Side chains at the interface of a nanobody and a DUF2187 protein

The target is a DUF2187 domain-containing protein from Erysipelotrichaceae, possibly a single domain of it: MAKQFNVGDTVYFISSSVFVRKATVIRAASGFVTIKFDTNNGNDGPSGIRVRESKVYHTEKEANDVVQINKSRQQNSRKL

The starting nanobody, numbered sequentially like the target, is: QVQLQESGGGLVQAGGSLRLSCTYSGQTLPVEFMGWFRQAPGKERETVATIFWELGQAQYADAVKGRFTISRDNAKDTVYLEMNSLKPEDTAVYYCASRSFVGTTLLGWNWGQGTQVTVSS

Structure prediction before any mutation:
């Protein structure tokens, strides 16, 4: 069974294919999660998005591995 | 370091419409969230609408759903709040705000100066 996401889970979202962002799951529905990005200042207002669960990872290492694959595929003239 | 410039506030009769604008500049980090907040006299500041810039995904307070629309213009570095069917309880100072990431974490909100919206009956 593929791993499920639960409310309260720490997850990692990749923005722009290469930037890892840390978040917490605040809602999980079949195939989707609502995540709230972690902040320096604790709970200081809205910072959440709803995405497919395939867009988040359970560990920073998993997310970084995907970033490295993404960077390898971008072997044309552009870099981060 | 982000500079936020609001405009479009004013006095309007109930049932009327206003469009607020907020232009950002002076940033060294990409803006990741923009939003509109409001504060009436004697009340706490409350969220009106936010938008996640990369995906254009918007969220709204229940009190404004169906009446207000947040949108963006990437070419002008501008976020808008279209306010329709205005009610006297919408009277407040409206603040534009932005957030950026540093590494994996989201920084706190940077606030604009605010623009007054007054809705008379």
């Amino acid at each position: 069974m593929a791993k499920q996401f639960n409310v309260g889970d720490t997850v990692y979202f990749i923005s722009s294919s290469v930037f890892v962002r840390k978040a917490t799951v605040i809602r999980a529905a079949s195939g989707f999660v609502t995540i709230k990005f972690d902040t320096n200042n604790g709970n200081d207002g809205p910072s959440g998005i709803r995405v497919r669960e395939s867009k988040v990872y359970h560990t920073e290492k998993e997310a970084n591995d995907v970033v490295q694959i993404n960077k390898s595929r971008q072997q044309n003239s552009r870099k981060l | 370091q982000v500079q936020l410039q609001e405009s479009g506030g004013g006095l309007v009769q109930a049932g009327g419409s206003l469009r607020l604008s907020c232009t950002y500049s002076g940033q060294t980090l990409p803006v990741e969230f923009m939003g509109w907040f409001r504060q009436a006299p004697g009340k706490e500041r409350e969220t009106v609408a936010t938008i996640f810039w990369e995906l254009g995904q918007a969220q709204y307070a229940d009190a404004v759903k169906g009446r207000f629309t947040i949108s963006r213009d990437n070419a002008k570095d501008t976020v808008y709040l279209e306010m329709n069917s205005l009610k006297p309880e919408d009277t407040a100072v409206y603040y534009c705000a932005s957030r950026s990431f540093v590494g994996t974490t989201l920084l706190g909100w940077n606030w604009g100066q605010g623009t007054q919206v007054t809705v008379s009956s």

All structures and effects described here are predictions from models, and none has been checked by experiment.

The first candidate makes two substitutions in the binder, T50A and G108P. Thr50, in CDR2, rests on target Pro46, while Gly108, in CDR3, only grazes target Asn41 and Asp44. It ranks far lower than the starting design, which stays as the incumbent, the best design so far. No reliable pose emerges. Proline restricts the backbone where glycine leaves it free and may distort the loop, but this pair cannot separate the two effects.

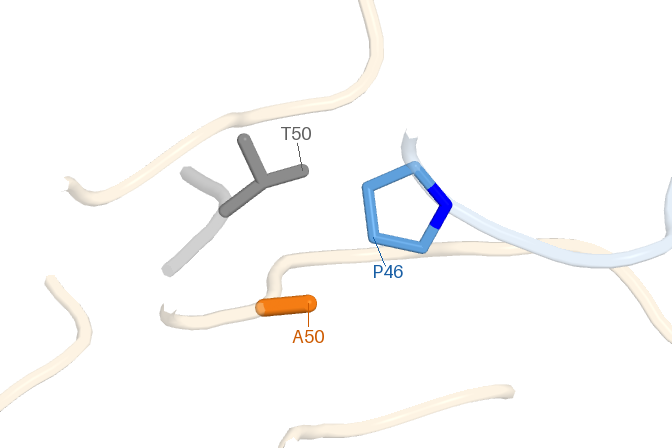
T50A beside target Pro46, with the old side chain in gray, the new one in orange and the target in blue. Throughout, dashed lines are the polar contacts of just the one model drawn; only those that persist from model to model count as bonds in the text.

Next come F101Y and G108N, both in CDR3. Phe101 lies against target Arg21 and Phe37, and Gly108 is at the fringe of the interface. The modelled interaction gets weaker, again without a dependable pose. Either the added hydroxyl or the loss of glycine's flexibility could be responsible.

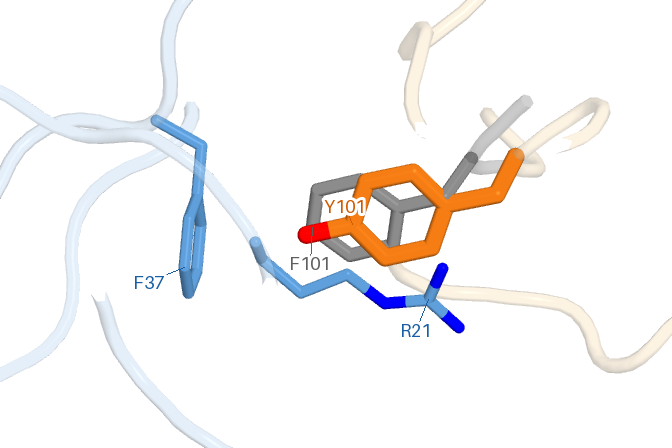
F101Y with target Arg21 and Phe37, the variant laid onto the earlier design's pose.

F33L is paired with T105V. Phe33, in CDR1, covers target Phe37, Ser47 and Ile49, whereas Thr105, in CDR3, brushes target Asp38 and Asn40. This candidate ranks lower. Val105 settles against target Thr39, but Leu33 hardly reaches target Phe37. The loss of a broad aromatic face plausibly outweighs the new contact.

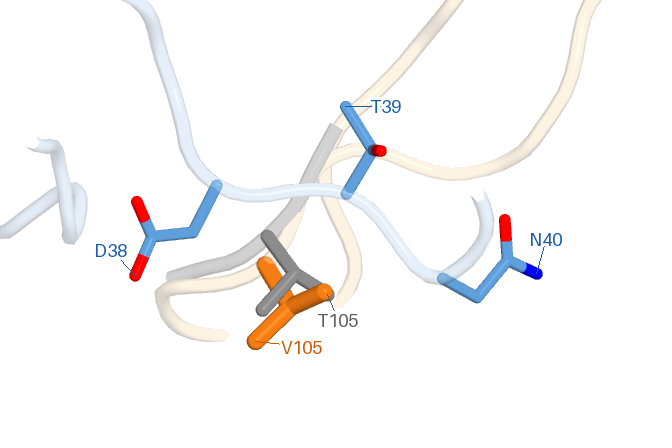
T105V near target Asp38, Thr39 and Asn40.

Now T50A appears alone, trimming the threonine that meets target Pro46. The substitution is expected to enhance affinity, and this candidate becomes the incumbent. Ala50 still touches Pro46. Binder Gln59 now reaches it too and Phe33 gains target Gly48, although Thr104 loses target Val20. A smaller, nonpolar side chain probably lets this stretch of the target sit more snugly. The result also points to G108P as the likely trouble in the first candidate.

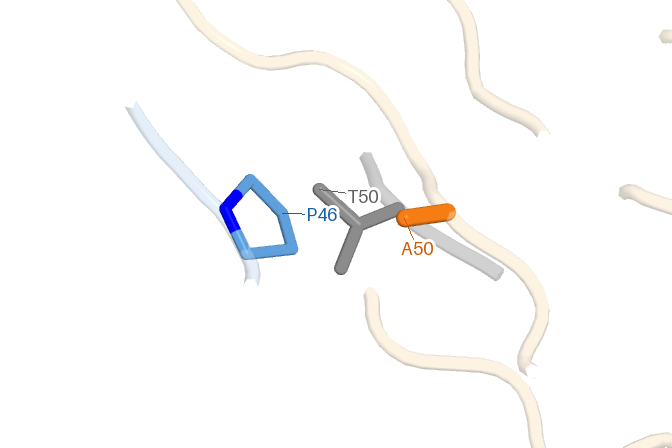
T50A next to target Pro46.

On this background, a candidate combines E32D and L107G. Glu32, in CDR1, forms a salt bridge with target Arg21, and Leu107, in CDR3, skims target Asn40 and Asn41. It ranks higher and takes over as the incumbent, carrying T50A with it. Asp32 has no stable partner, and Gly107 only grazes Asn40. Binder Thr105 shifts from target Thr39 to Asp38, while Thr104 stops packing against target Arg21 and Lys22. These contacts do not explain the gain. Glycine may relax the loop, but neither substitution can claim the credit alone.

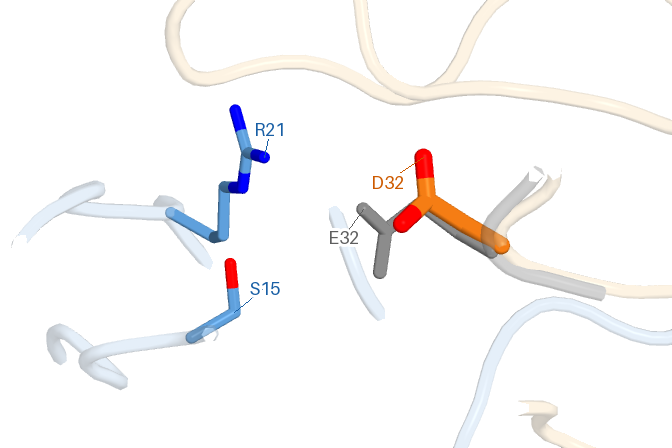
E32D near target Ser15 and Arg21.

The following candidate carries F33Y and T104N. Phe33 now contacts target Phe37, Ser47 and Gly48, and Thr104 shares a backbone hydrogen bond with target Lys22. The modelled interaction becomes much weaker. Yet Tyr33 packs against target Phe37, Pro46 and Ser47 and hydrogen-bonds to the Gly48 backbone, while Asn104 keeps its backbone bond and adds packing on Arg21 and Lys22. The contacts leave the loss unexplained, a reminder that more of them need not mean a better design.

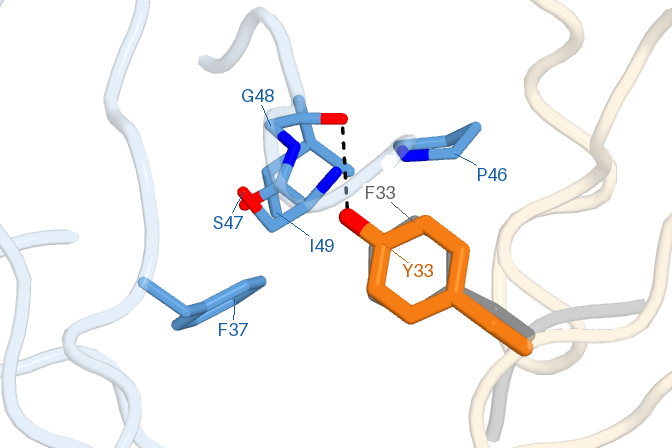
F33Y among target Phe37, Pro46, Ser47, Gly48 and Ile49.

D32Q and G107L revisit Asp32, which lacks a steady contact, and Gly107, which lies lightly against target Asn40. Together they are expected to reduce affinity. Gln32 just reaches target Ser15 and Arg21, and Leu107 adds no real packing. Binder Thr104 and Thr105 return to their earlier packing partners, which suggests that residue 107 influences how the loop lies, although position 32 changes as well.

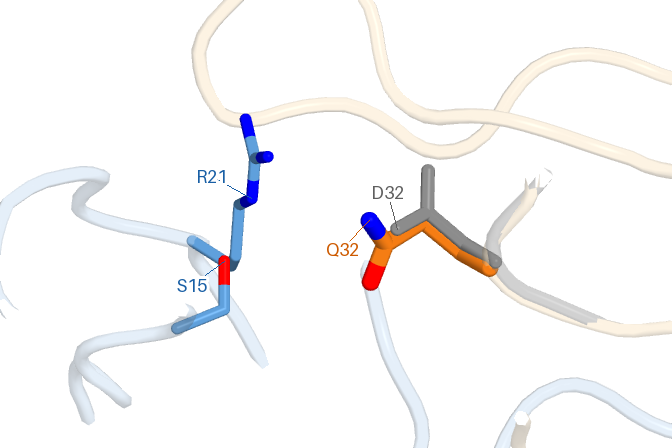
D32Q beside target Ser15 and Arg21.

F101V, on its own, replaces the ring that spans target Arg21 and Phe37. The candidate ranks far lower. Val101 keeps Arg21 but loses Phe37, and two hydrogen bonds from the binder's backbone disappear, Gly103 to target Arg21 and Leu106 to target Asn40. A new salt bridge from Asp32 to Arg21 does not compensate. Valine seems too short to bridge the site and hold CDR3 in place.

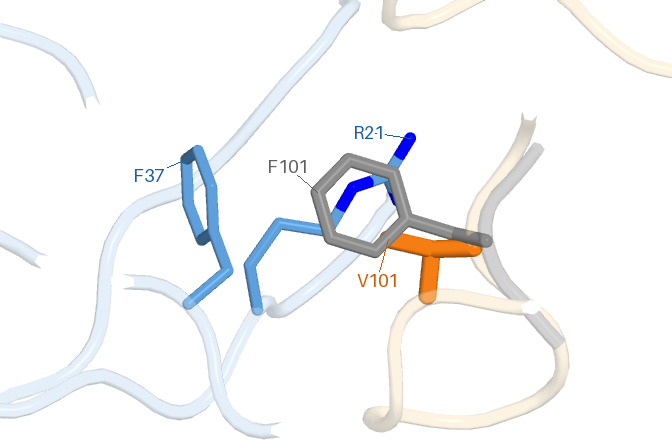
F101V with target Arg21 and Phe37.

F101Y returns, this time with G107L, altering the ring on target Arg21 and Phe37 and the glycine near target Asn40. A large reduction in affinity is predicted, and the binder finds no convincing pose. Both tyrosine candidates share that problem, so the site may not accommodate a hydroxyl, though each carries a second substitution.

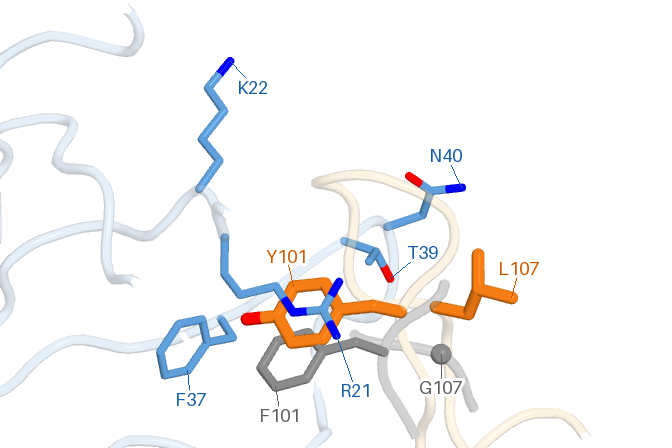
F101Y and G107L with target Arg21, Lys22, Phe37, Thr39 and Asn40.

G103S adds a side chain to a CDR3 glycine whose backbone hydrogen-bonds to target Arg21. The modelled interaction gets much weaker. Ser103 holds no lasting contact, and the bonds from binder Thr104 to target Lys22 and from binder Arg99 to target Pro46 vanish. New contacts elsewhere, including binder Pro30 on target Phe19, do not make up for this. The loop may need a backbone shape, or a closeness of approach, that only glycine allows.

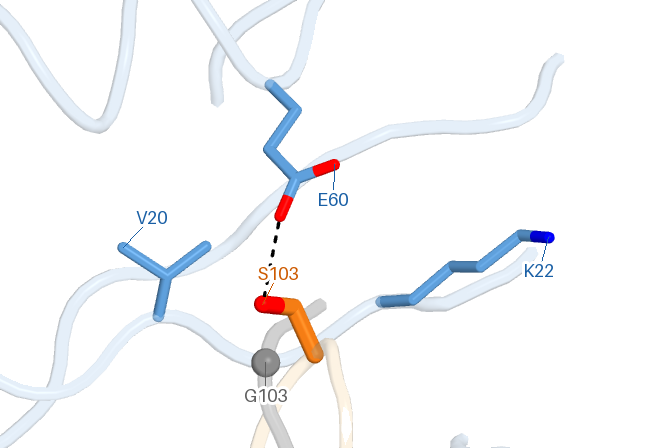
G103S with target Val20, Lys22 and Glu60, the old binder laid onto the new pose.

In CDR2, L55F accompanies Q59L. Leu55 barely reaches target Ile49 and Val51, while Gln59 touches target Pro46 and hydrogen-bonds to the Gly48 backbone. This pair ranks lower than the incumbent. Phe55 packs against target Phe13, Ile49 and Val51, but Leu59 keeps only Pro46, and binder Trp109 no longer packs on target Asp44. Leucine's side chain cannot hydrogen-bond, and that loss may cost more than the new ring provides.

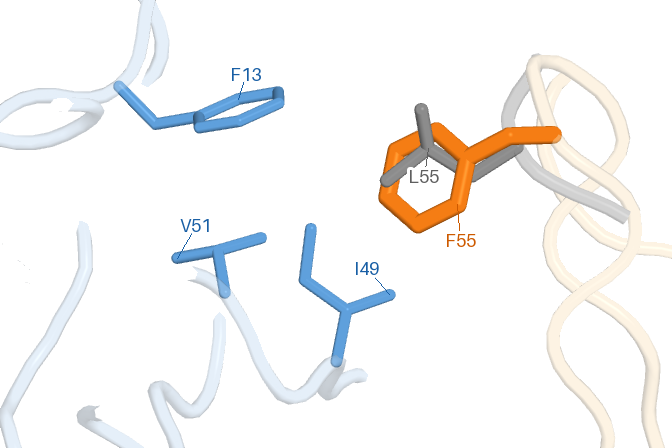
L55F near target Phe13, Ile49 and Val51.

F101T puts a small polar residue where phenylalanine meets target Arg21 and Phe37. It is expected to reduce affinity sharply, and no trustworthy pose remains. Threonine is short and branched like valine, so the result reinforces the inference that this site needs a large nonpolar surface.

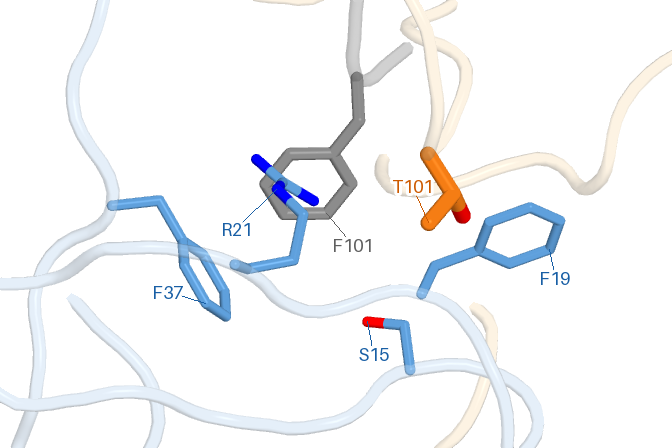
F101T with target Ser15, Phe19, Arg21 and Phe37.

With G103K, a long, charged side chain replaces the glycine bonded to target Arg21. The ranking falls far below the incumbent's. Lys103 forms a salt bridge with target Glu60, but the pose shifts: binder Phe101 leaves target Arg21, and binder Phe37 and Arg99 lose target Pro46. The new charge pair appears to come at the expense of the original fit.

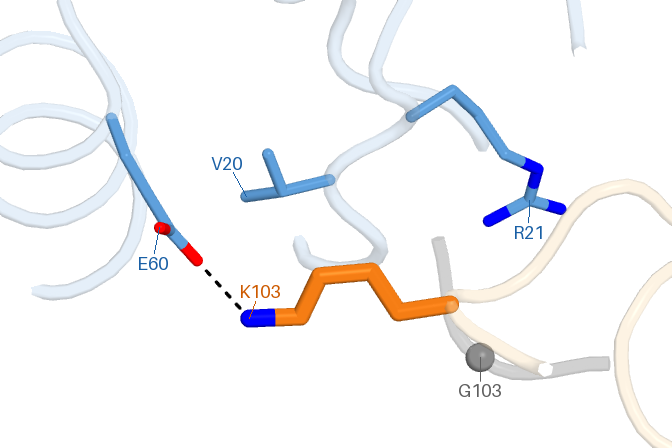
G103K with target Val20, Arg21 and Glu60.

L106H changes a CDR3 leucine that nestles against target Phe37, Thr39 and Ser47 and makes backbone hydrogen bonds with Asp38 and Asn40. Here the modelled interaction is far weaker. His106 retains only a packing contact with Asn40, and the backbone bonds from binder Gly103 and Thr104 go too. Leucine probably anchors the loop in a way that a flat, polar ring cannot.

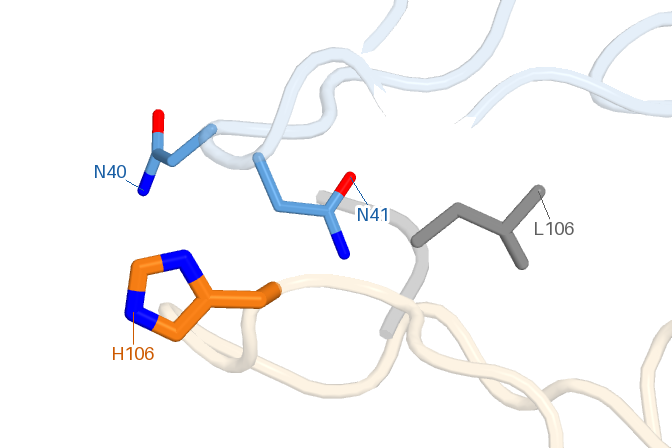
L106H with target Asn40 and Asn41, the old binder laid onto the new pose.

Another candidate joins R99T and F101L. Arg99, in CDR3, makes a salt bridge with target Asp44 and a hydrogen bond to the Pro46 backbone, and Phe101 sits on target Arg21 and Phe37. It ranks much lower. Leu101 keeps both partners, but Thr99 has no stable contact, and binder Phe33 slips off target Ser47 and Gly48. Losing arginine's charge and reach is a plausible cause, though leucine may contribute.

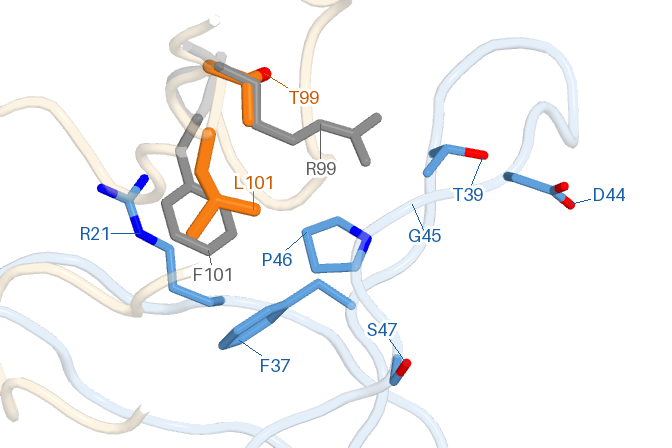
R99T and F101L with target Arg21, Phe37, Thr39 and Asp44 through Ser47.

G103P places proline at the glycine whose backbone bonds to target Arg21. Predicted affinity drops steeply. Pro103 rests on target Phe19 instead, and binder Phe33 loses target Ser47 and Gly48. Proline has a constrained backbone and no amide hydrogen, but since serine and lysine also fare badly, the shared cause is probably the loss of glycine itself.

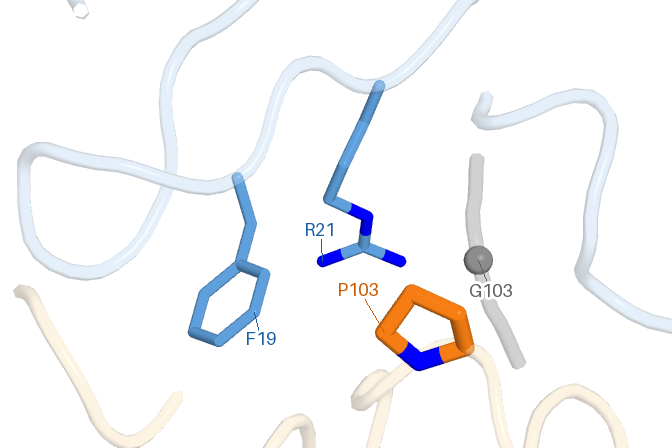
G103P beside target Phe19 and Arg21.

R99K and F101W alter the arginine that holds target Asp44 and Pro46 and the ring on target Arg21 and Phe37. The modelled interaction gets weaker. Both new residues preserve those contacts, but binder Gln59 loses target Pro46 and Thr104 loses its bond to target Lys22. Keeping the charge and the aromatic ring may explain why the drop is smaller than with R99T and F101L, while the altered shapes may disturb their neighbors.

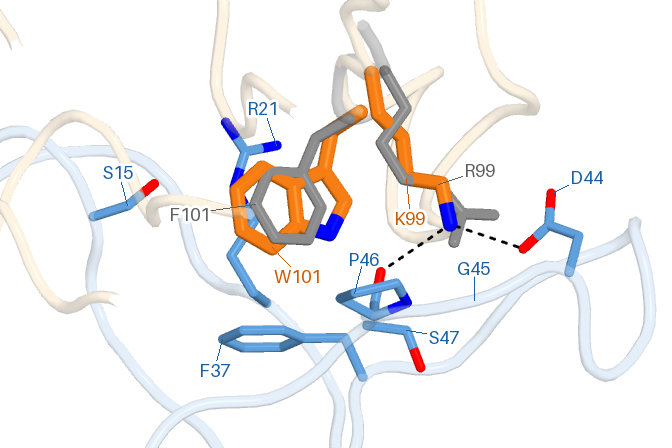
R99K and F101W with target Ser15, Arg21, Phe37 and Asp44 through Ser47.

F52W comes with G103Q. Phe52, in CDR2, lies on target Phe13 and Ile49, and Gly103 supplies its backbone bond to target Arg21. This candidate ranks far lower and has no well-defined pose. Every other replacement of Gly103 is damaging by itself, so little can be concluded about Trp52.

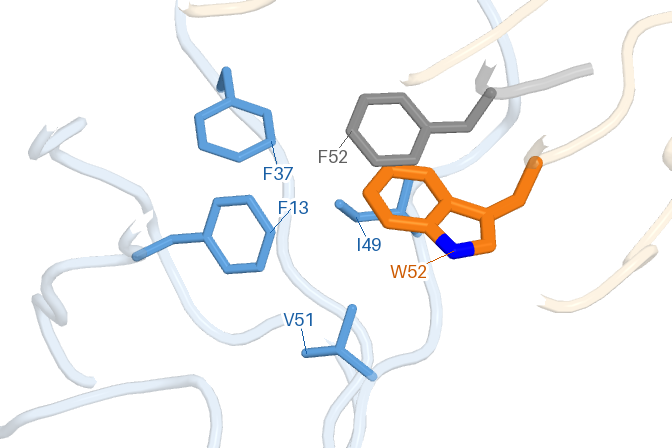
F52W among target Phe13, Phe37, Ile49 and Val51.

The best design overall carries E32D, T50A and L107G. It ranks far higher than the starting nanobody, and its interface is predicted with confidence. Its sequence is: QVQLQESGGGLVQAGGSLRLSCTYSGQTLPVDFMGWFRQAPGKERETVAAIFWELGQAQYADAVKGRFTISRDNAKDTVYLEMNSLKPEDTAVYYCASRSFVGTTLGGWNWGQGTQVTVSS

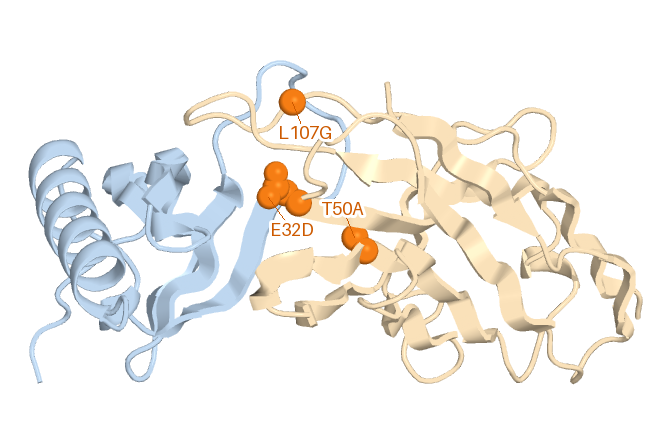
The final complex, with the target in pale blue, the binder in pale orange and the side chains that differ from the start as orange spheres.

For this target, the predictions favor nonpolar side chains of the right shape around its Phe37: binder Phe101 and Leu106, with Phe33 supported less directly. Binder Phe52 covers target Phe13 and Ile49. At target Pro46, a small alanine at binder position 50 is preferred to threonine, alongside binder Phe37, Thr47 and Trp109.

Polar contacts surround this packing. The predictions favor keeping a long, positive residue at binder position 99 for target Asp44 and a hydrogen-bonding glutamine at 59 for target Gly48, though both were changed only in pairs. Binder Glu54 and Gln57, never varied, bond to the backbone of target Ser16 and Arg50. CDR3 uses its own backbone at 103, 104 and 106 to hold target Arg21, Lys22, Asp38 and Asn40. Glycine is strongly favored at 103 and appears worth keeping at 108, while Gly107 is favored together with Asp32.

The models argue against a side chain at 103, short branched residues at 101, histidine at 106 and, less certainly, tyrosine at 101 and proline at 108. They also discourage trading the backbone hydrogen bonds of CDR3 for a new salt bridge or extra packing.